# Minibinder design against an FkbM family methyltransferase

The target was an FkbM family methyltransferase from Chromatiaceae, and its sequence may represent only one domain of the protein.

Target sequence: MPHRAAPVARPGKLEDRVKILIDCGAYTGDSLPVLIDRHGPFERIICFEANPGLRLLPPPDLRIPVELHQVAVWTAAGEQRLFFGEHAEGSSLLANKTSGNLSPARSALVPTIDFAAWLEQHTGPGDRLTIKMDIEGAEFAVLPRLARHPVRRRIARLWVEWHHNRLHPAWRYRLQRRLLELRYLLAGHPIGNWRRKTMGLAR

Starting design, a 76-residue minibinder: MRRRRLRIEDALSFDPDTGTVTITFTVTRDDDDDDDDEEREIDRYLARLERRARRLLRRNAGRRIRRVRIRVRYRR

A model of the two together, with the target as the first chain:
């Protein structure tokens, strides 16, 4: 006698999509409650944070595990030098960042991933990705590659904290930001501007 | 006399056979110093370009956009 199977899957538009939250530059995970409240629920939560000195402090009532990867979100797998500021949240792969008081004496090699390839390998084609990207200027390398990659079609929502005013020359990065926003708009994935203050996040 | 320090020229096209939107920019600037007036000029320019792009999308509703190409050339 066969066991009682789950009800027959519904045809057509009913989807068994996996909703995934991806927090790039997760810091202590302080954005997770806001992202879950706005766009949840999620079945997977994946955090990337390259600074080994940071500890993830997920919400205490979170009922699913957080997958933490201590790697820098980048365009290629390997190692890159991460430059630390005087404050942990200011760490960057970009030596030309004009904020955070970066120096070679405050740096370490960290592993990197090819973010687009990583998403392709670790998510399914029917998954719906909510991505928050706060990666201290690396967005200007990562977003063009992601835009070209077929995995882009899995993106349901994309939030970016832009760092163009913290890179030299700022006018060129402001232009690049606006062009990336246009590129993603035309591709059907408009970028939301992630601002910690307007999202109700503490310091 | 005041010189214009930043000029942007663009070409926007859509090829319905390939589904490709192409935007080519030529950006002319004589130095990299920042200027607050240029930030507003960039924003106004790109707001106009965004409106043109949205009109292009509406005129081609029912056709698939398969690729978006943006090329930027910087000149002195």
């Amino acid at each position: 006698m066969p066991h009682r199977a789950a009800p027959v899957a519904r045809p057509g538009k009913l989807e068994d999509r996996v909703k995934i939250l991806i927090d790039c530059g997760a810091y202590t995970g302080d954005s997770l409650p806001v992202l879950i409240d706005r766009h949840g629920p999620f079945e997977r939560i994946i955090c990337f944070e390259a600074n080994p000195g940071l500890r993830l402090l997920p919400p205490p009532d979170l009922r699913i595990p957080v997958e933490l990867h201590q790697v820098a979100v980048w365009t290629a797998a390997g190692e890159q030098r991460l430059f630390f500021g005087e404050h942990a949240e200011g760490s960057s792969l970009l030596a030309n960042k004009t904020s955070g008081n970066l120096s070679p004496a405050r740096s370490a090699l960290v592993p990197t991933i090819d973010f687009a390839a990583w998403l392709e390998q670790h998510t399914g084609p029917g998954d719906r990705l909510t991505i928050k990207m706060d990666i201290e200027g690396a967005e200007f390398a990562v977003l063009p590659r992601l835009a070209r990659h077929p995995v882009r079609r899995r993106i349901a929502r994309l939030w970016v904290e832009w760092h163009h005013n913290r890179l030299h020359p700022a006018w060129r990065y402001r232009l690049q930001r606006r062009l990336l926003e246009l590129r993603y708009l035309l591709a059907g994935h408009p970028i939301g501007n992630w601002r910690r203050k307007t999202m109700g996040l503490a310091r | 006399m005041r010189r214009r320090r930043l000029r942007i020229e663009d070409a926007l096209s859509f090829d319905p056979d390939t589904g490709t939107v192409t935007i080519t920019f030529t950006v002319t600037r004589d130095d990299d110093d920042d200027d607050d007036d240029e930030e507003r000029e960039i924003d106004r320019y790109l707001a106009r370009l965004e409106r043109r792009a949205r009109r292009l999308l509406r005129r081609n509703a029912g056709r698939r956009i398969r690729r978006v190409r943006i090329r930027v050339r910087y000149r002195r």

The site was a mainly helical stretch of the target. Trp171, Leu175, Leu179, Leu182, Leu185 and Leu186 formed a hydrophobic strip, bordered by Arg172, Arg174, Arg178 and Arg183. The binder faced it with a helix and three strands. All structures and outcomes here were predicted computationally, and none was tested experimentally. Each variant was built on the running best, initially the starting design, and compared with it.

## The two ends of the strip

The first variant, I65W, replaced a binder loop residue that only grazed the target's Leu186. Predicted affinity decreased, and the substitution was dropped. Trp65 merely brushed Leu186 and Ala187, while binder Ile23 lost its packing on Leu182 and Asp43 its salt bridge to Arg174. The bulky ring may have shifted the binder without finding a pocket.

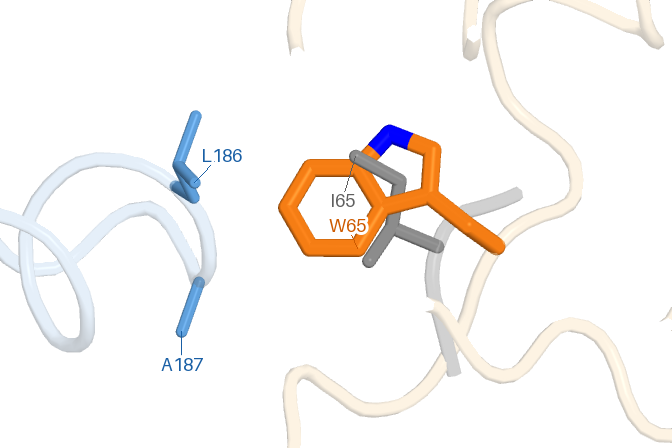
I65W beside target Leu186 and Ala187, with the old side chain gray, the new one orange and target residues blue. The close-ups each come from a single predicted structure, whose polar contacts are dashed; some don't hold up in repeat predictions, and the text doesn't count them.

V68A shortened a valine on the binder's third strand that rested against target Arg183 and Leu186. Predicted affinity was about the same, so valine stayed. Ala68 kept both contacts and formed a backbone hydrogen bond to Arg183, which perhaps offset its smaller surface.

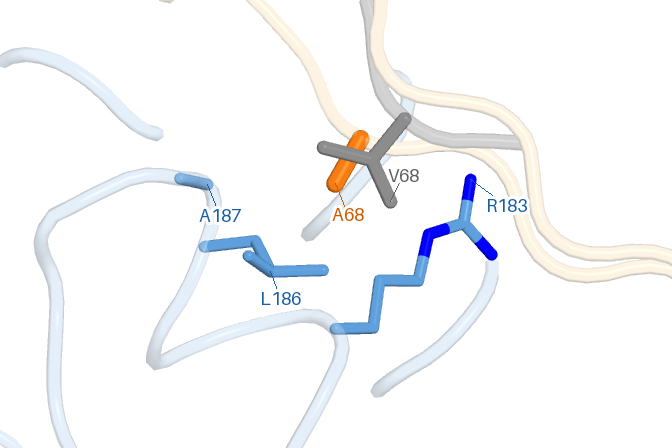
V68A with target Arg183, Leu186 and Ala187.

At the other end, D31T changed a binder loop aspartate that lay just within reach of target Trp171. Predicted binding hardly moved, and the variant was set aside. Thr31 was equally peripheral, suggesting that the charge mattered little here.

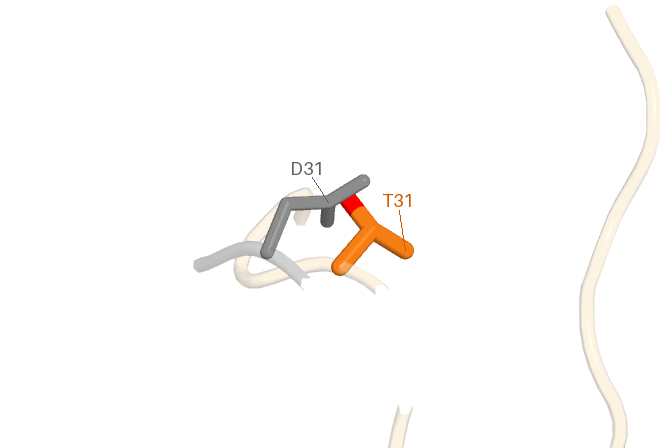
D31T, with no target residue close enough to draw.

## The central leucines and their flanks

L49I, E50Q and Y74T were made together. In the binder's helix, Leu49 had contacted target Leu182, and Glu50 both Leu182 and Leu185; on the third strand, Tyr74 had lain against Trp171 and Arg172. The variant was expected to be a weaker binder and was discarded. It had no reliable modelled placement. Helix branching, lost charge or the missing aromatic ring could each have contributed.

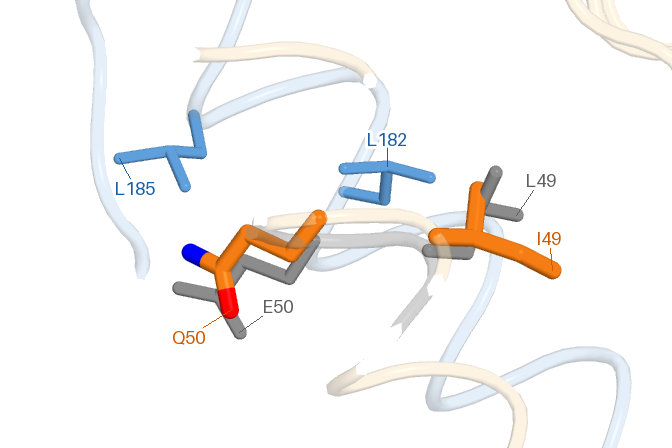
E50Q and L49I near target Leu182 and Leu185.

Another variant combined I23V, L46M and V68A. Binder Ile23, on the second strand, had touched target Leu182; Leu46, in the helix, Leu175 and Arg178; and Val68, Arg183 and Leu186. Predicted affinity increased, and all three substitutions entered the running best. Met46 lay along Arg178, Leu179 and Leu182, Val23 only skimmed Leu182 and Leu186, and Ala68 retained Leu186. Binder Val21, Phe25 and Ile42 gained packing, though Val27 left Trp171. Flexible methionine may have fitted the strip better, but its effect was not isolated.

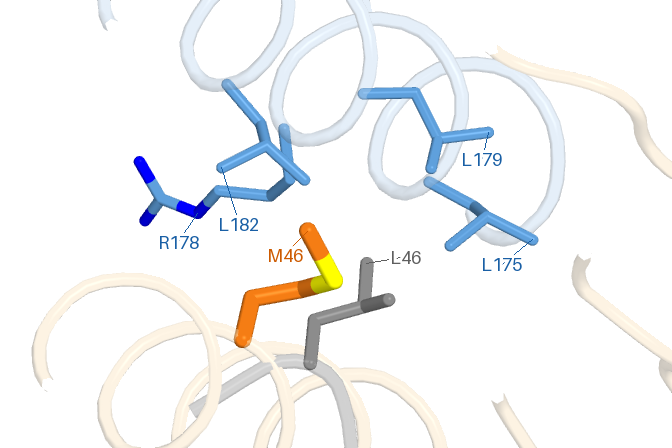
L46M with target Leu175, Arg178, Leu179 and Leu182.

F25D altered the binder's second strand, where phenylalanine covered target Leu179 and Leu182. Predicted affinity fell sharply, so Phe25 was retained. Asp25 scarcely reached Leu179, and binder Ile70 lost contact with Leu182. A short, charged side chain probably left the leucines poorly covered and was costly to bury.

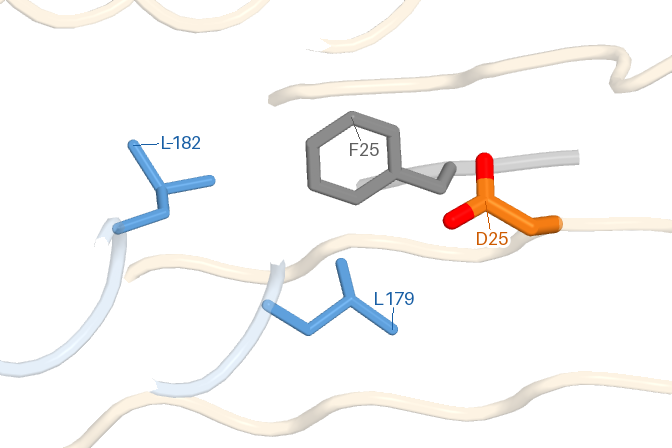
F25D facing target Leu179 and Leu182.

R29Q, E50I and R66S spanned the interface. Binder Arg29, on the second strand, had leaned on target Trp171, Glu50 had touched Leu185, and loop residue Arg66 had grazed Arg152 and Arg153. The combination was predicted to diminish binding and was not kept. Gln29 still met Trp171, but Ile50 made only glancing contact with Leu182 and Leu185, and Ser66 had no consistent partner. Looser helix packing was one possible cause among the three changes.

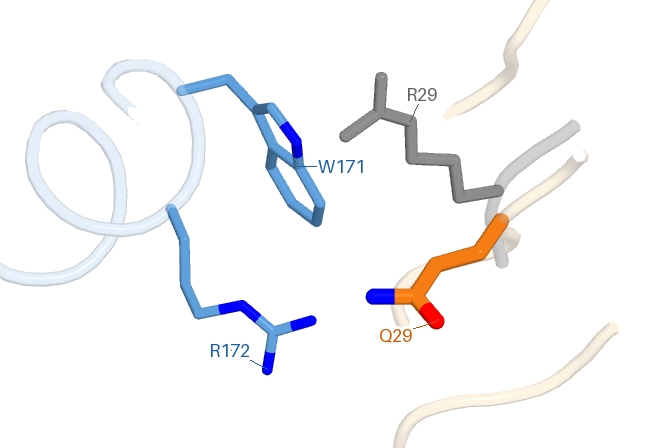
R29Q beside target Trp171 and Arg172.

R29V, E39D and M46E came next. Binder Arg29 had contacted target Trp171, helix residue Glu39 had formed a salt bridge with Arg174, and Met46 had spanned Arg178, Leu179 and Leu182. Predicted affinity was far lower, leaving the running best unchanged. No dependable bound arrangement emerged. Placing a carboxylate among leucines at position 46 was a plausible cause, although the substitutions could not be separated.

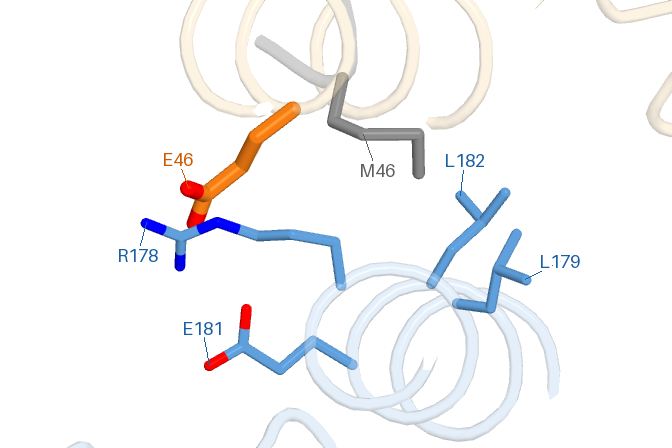
M46E laid onto the earlier design's pose, with target Arg178, Leu179, Glu181 and Leu182.

## The strands and helix around Leu179 and Leu186

A68V restored the binder's original valine where alanine touched target Leu186. This variant was expected to be a stronger binder and became the running best. Val68 packed against Arg183, Leu186 and Ala187 and made a backbone hydrogen bond to Arg183, although binder Leu57 and Ile70 lost contact with Leu185 and Leu182, respectively. Since alanine and valine had been comparable in the starting design, the benefit of the extra bulk apparently depended on Val23, Met46 or both.

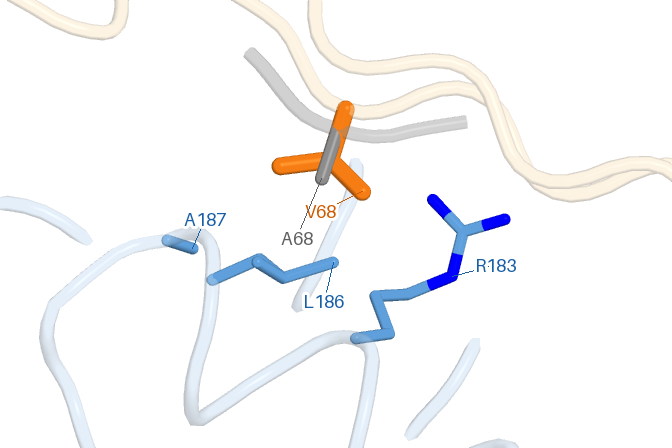
A68V against target Arg183, Leu186 and Ala187.

Further along that strand, I70K replaced an isoleucine lying against target Arg183. A large drop in predicted affinity ruled it out. Lys70 contacted Leu179 instead, and binder Ala53 gained contact with Leu186. Isoleucine had presumably suited the arginine's hydrocarbon stem, whereas lysine brought a like charge nearby and placed it beside a leucine.

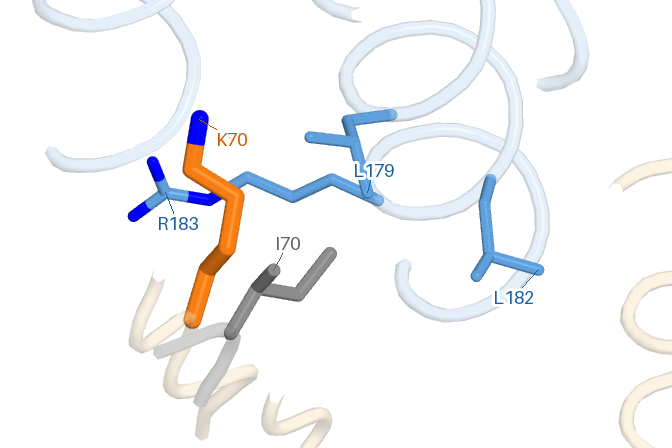
I70K among target Leu179, Leu182 and Arg183.

F25M returned to the binder phenylalanine over target Leu179 and Leu182. It was predicted to boost binding and was carried forward. Met25 itself packed only on Leu179, but the binder's helix gained contacts: Met46 with Leu175, Ala53 with Leu186 and Leu57 with Leu185. Unlike aspartate, methionine kept the position nonpolar, and its slimmer shape may have let the helix settle closer.

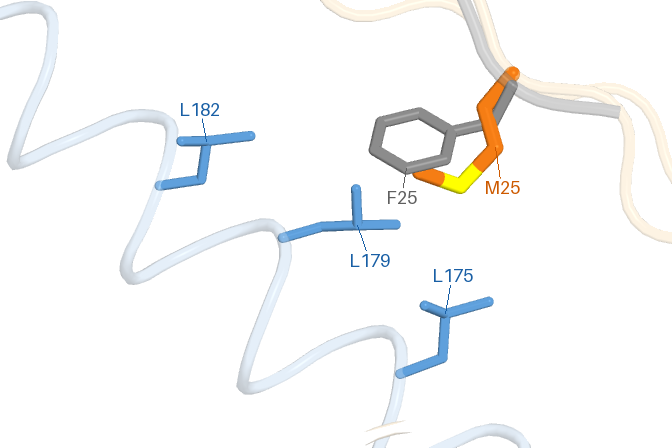
F25M with target Leu175, Leu179 and Leu182.

A53L, L57Y and I70R enlarged three binder side chains. Ala53 had sat against target Leu186, Leu57 against Leu185 and Leu186, and Ile70 against Arg183. The variant was expected to bind much more weakly and was abandoned. It could not be placed on the target with confidence. Crowding around Leu186 was possible, as was a repeat of the charge problem inferred for Lys70.

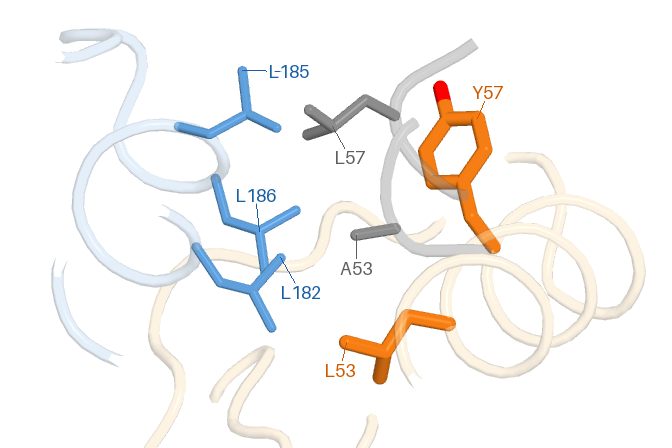
A53L and L57Y near target Leu182, Leu185 and Leu186.

## The rim and outlying positions

R29K exchanged the binder arginine resting on target Trp171 for another long, positive residue. Predicted affinity held steady, and arginine remained. Lys29 preserved the contact, so either side chain seemed able to lie against the indole ring.

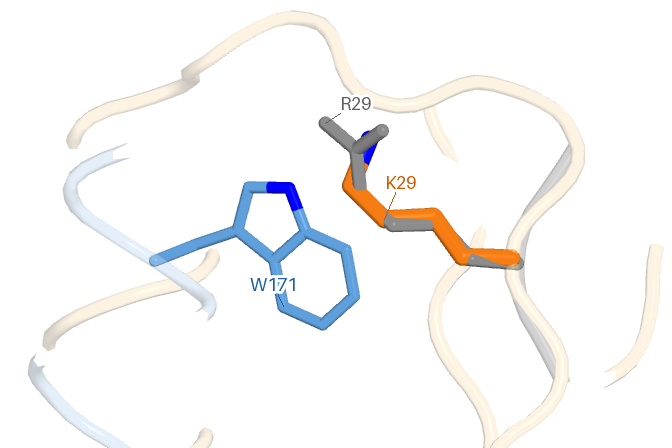
R29K beside target Trp171.

G62Q added a side chain to a binder loop position with no lasting target contact. It made no appreciable difference to predicted binding and was not adopted. Gln62 also stayed clear of the target, which probably explained the tolerance.

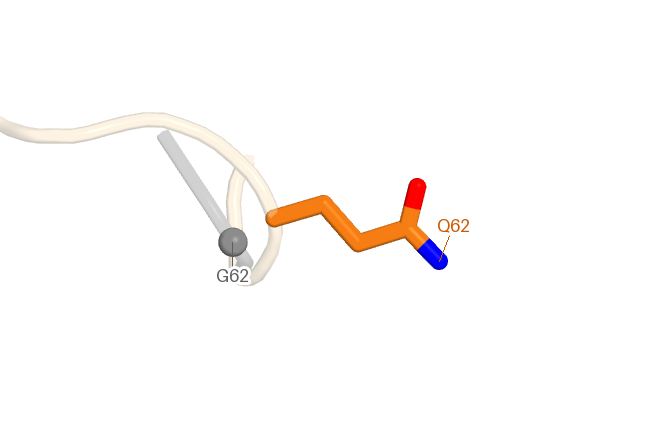
G62Q, with no target residue near enough to show.

On the binder's first strand, D10Y replaced an aspartate that likewise had no regular target partner. Predicted affinity was similar, so Asp10 stayed. Tyr10 found no partner either. Binder Leu6 lost contact with Trp171 and Met46 with Leu182, without evident cost.

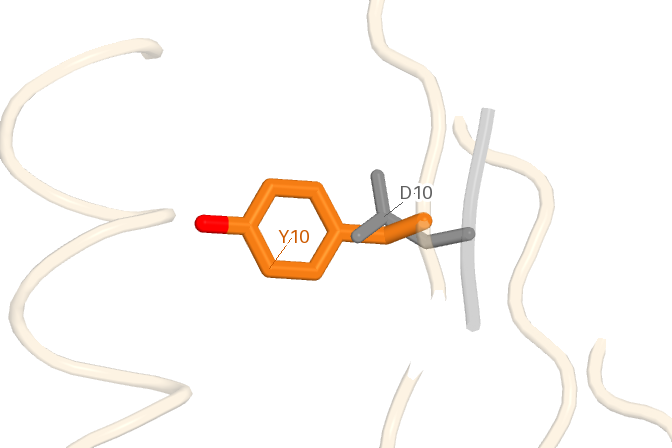
D10Y, with no target residue in drawing range.

## The ends of the binder's helix

L57N changed the binder leucine that covered target Leu185 and Leu186. Predicted affinity was lower, and leucine was kept. Asn57 made no steady contact, binder Glu50 lost a salt bridge to Arg178, and Val68 parted from Ala187. New packing by Met25, Ile65 and Ile70 did not compensate. The small polar amide probably left this hydrophobic end exposed.

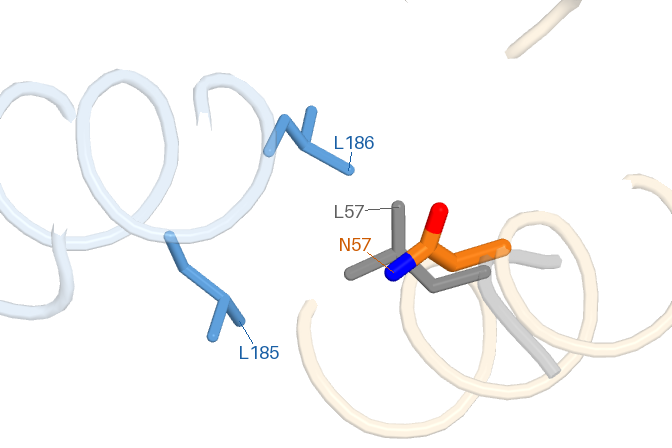
L57N near target Leu185 and Leu186.

E39D, now alone, shortened the binder glutamate that lay against target Arg174. Predicted affinity was essentially unchanged, and Glu39 remained. Asp39 kept the packing and formed a salt bridge to Arg174, perhaps balancing the loss of the Glu50 bridge to Arg178 and of Met46 and Ala53 contacts with Leu182 and Leu186. This tolerance suggested that R29V or M46E had driven the earlier combination's decline.

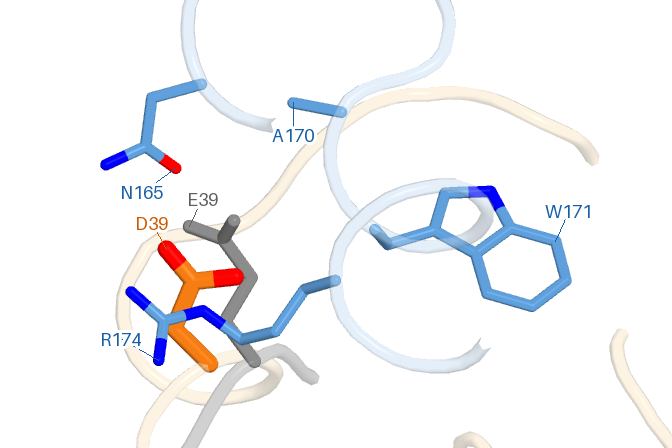
E39D with target Asn165, Ala170, Trp171 and Arg174.

## The overall best design

The best design carried I23V, F25M and L46M, with position 68 back at valine. Its predicted affinity was far higher than that of the start, and its interface was modelled with confidence.

Final sequence: MRRRRLRIEDALSFDPDTGTVTVTMTVTRDDDDDDDDEEREIDRYMARLERRARRLLRRNAGRRIRRVRIRVRYRR

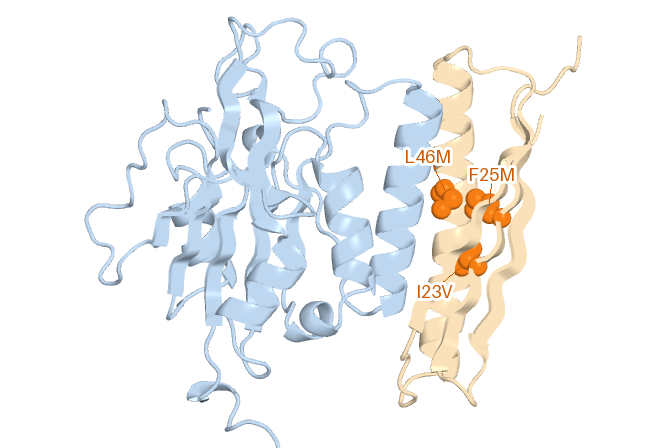
The final complex, with the target pale blue, the binder pale orange and side chains that differ from the start as orange spheres.

## What the target wants

The predictions favored fitted, nonpolar side chains along the target's leucine strip. Binder Met25 covered Leu179, and Met46, introduced alongside Val23, reached Leu175, Arg178, Leu179 and Leu182. Leu57 and Val68 enclosed the Leu186 end, while Ile70 rested on Arg183.

At the edges, the preferred model paired binder Asp43 with target Arg174 and Arg178, and Glu50 with Arg178, although neither acid was changed on its own. Target Trp171 was surrounded by binder Leu6, Arg29, Ile42 and Tyr74. Position 29 accepted lysine and position 39 either acid, while changes at 10, 31 and 62 had little effect.

The predictions argued against a negative charge at 25, a positive charge at 70, a small polar residue at 57 and a bulky ring at 65. Charge at 46 and added bulk at 53 and 57 were also suspect, but only on the evidence of combined substitutions.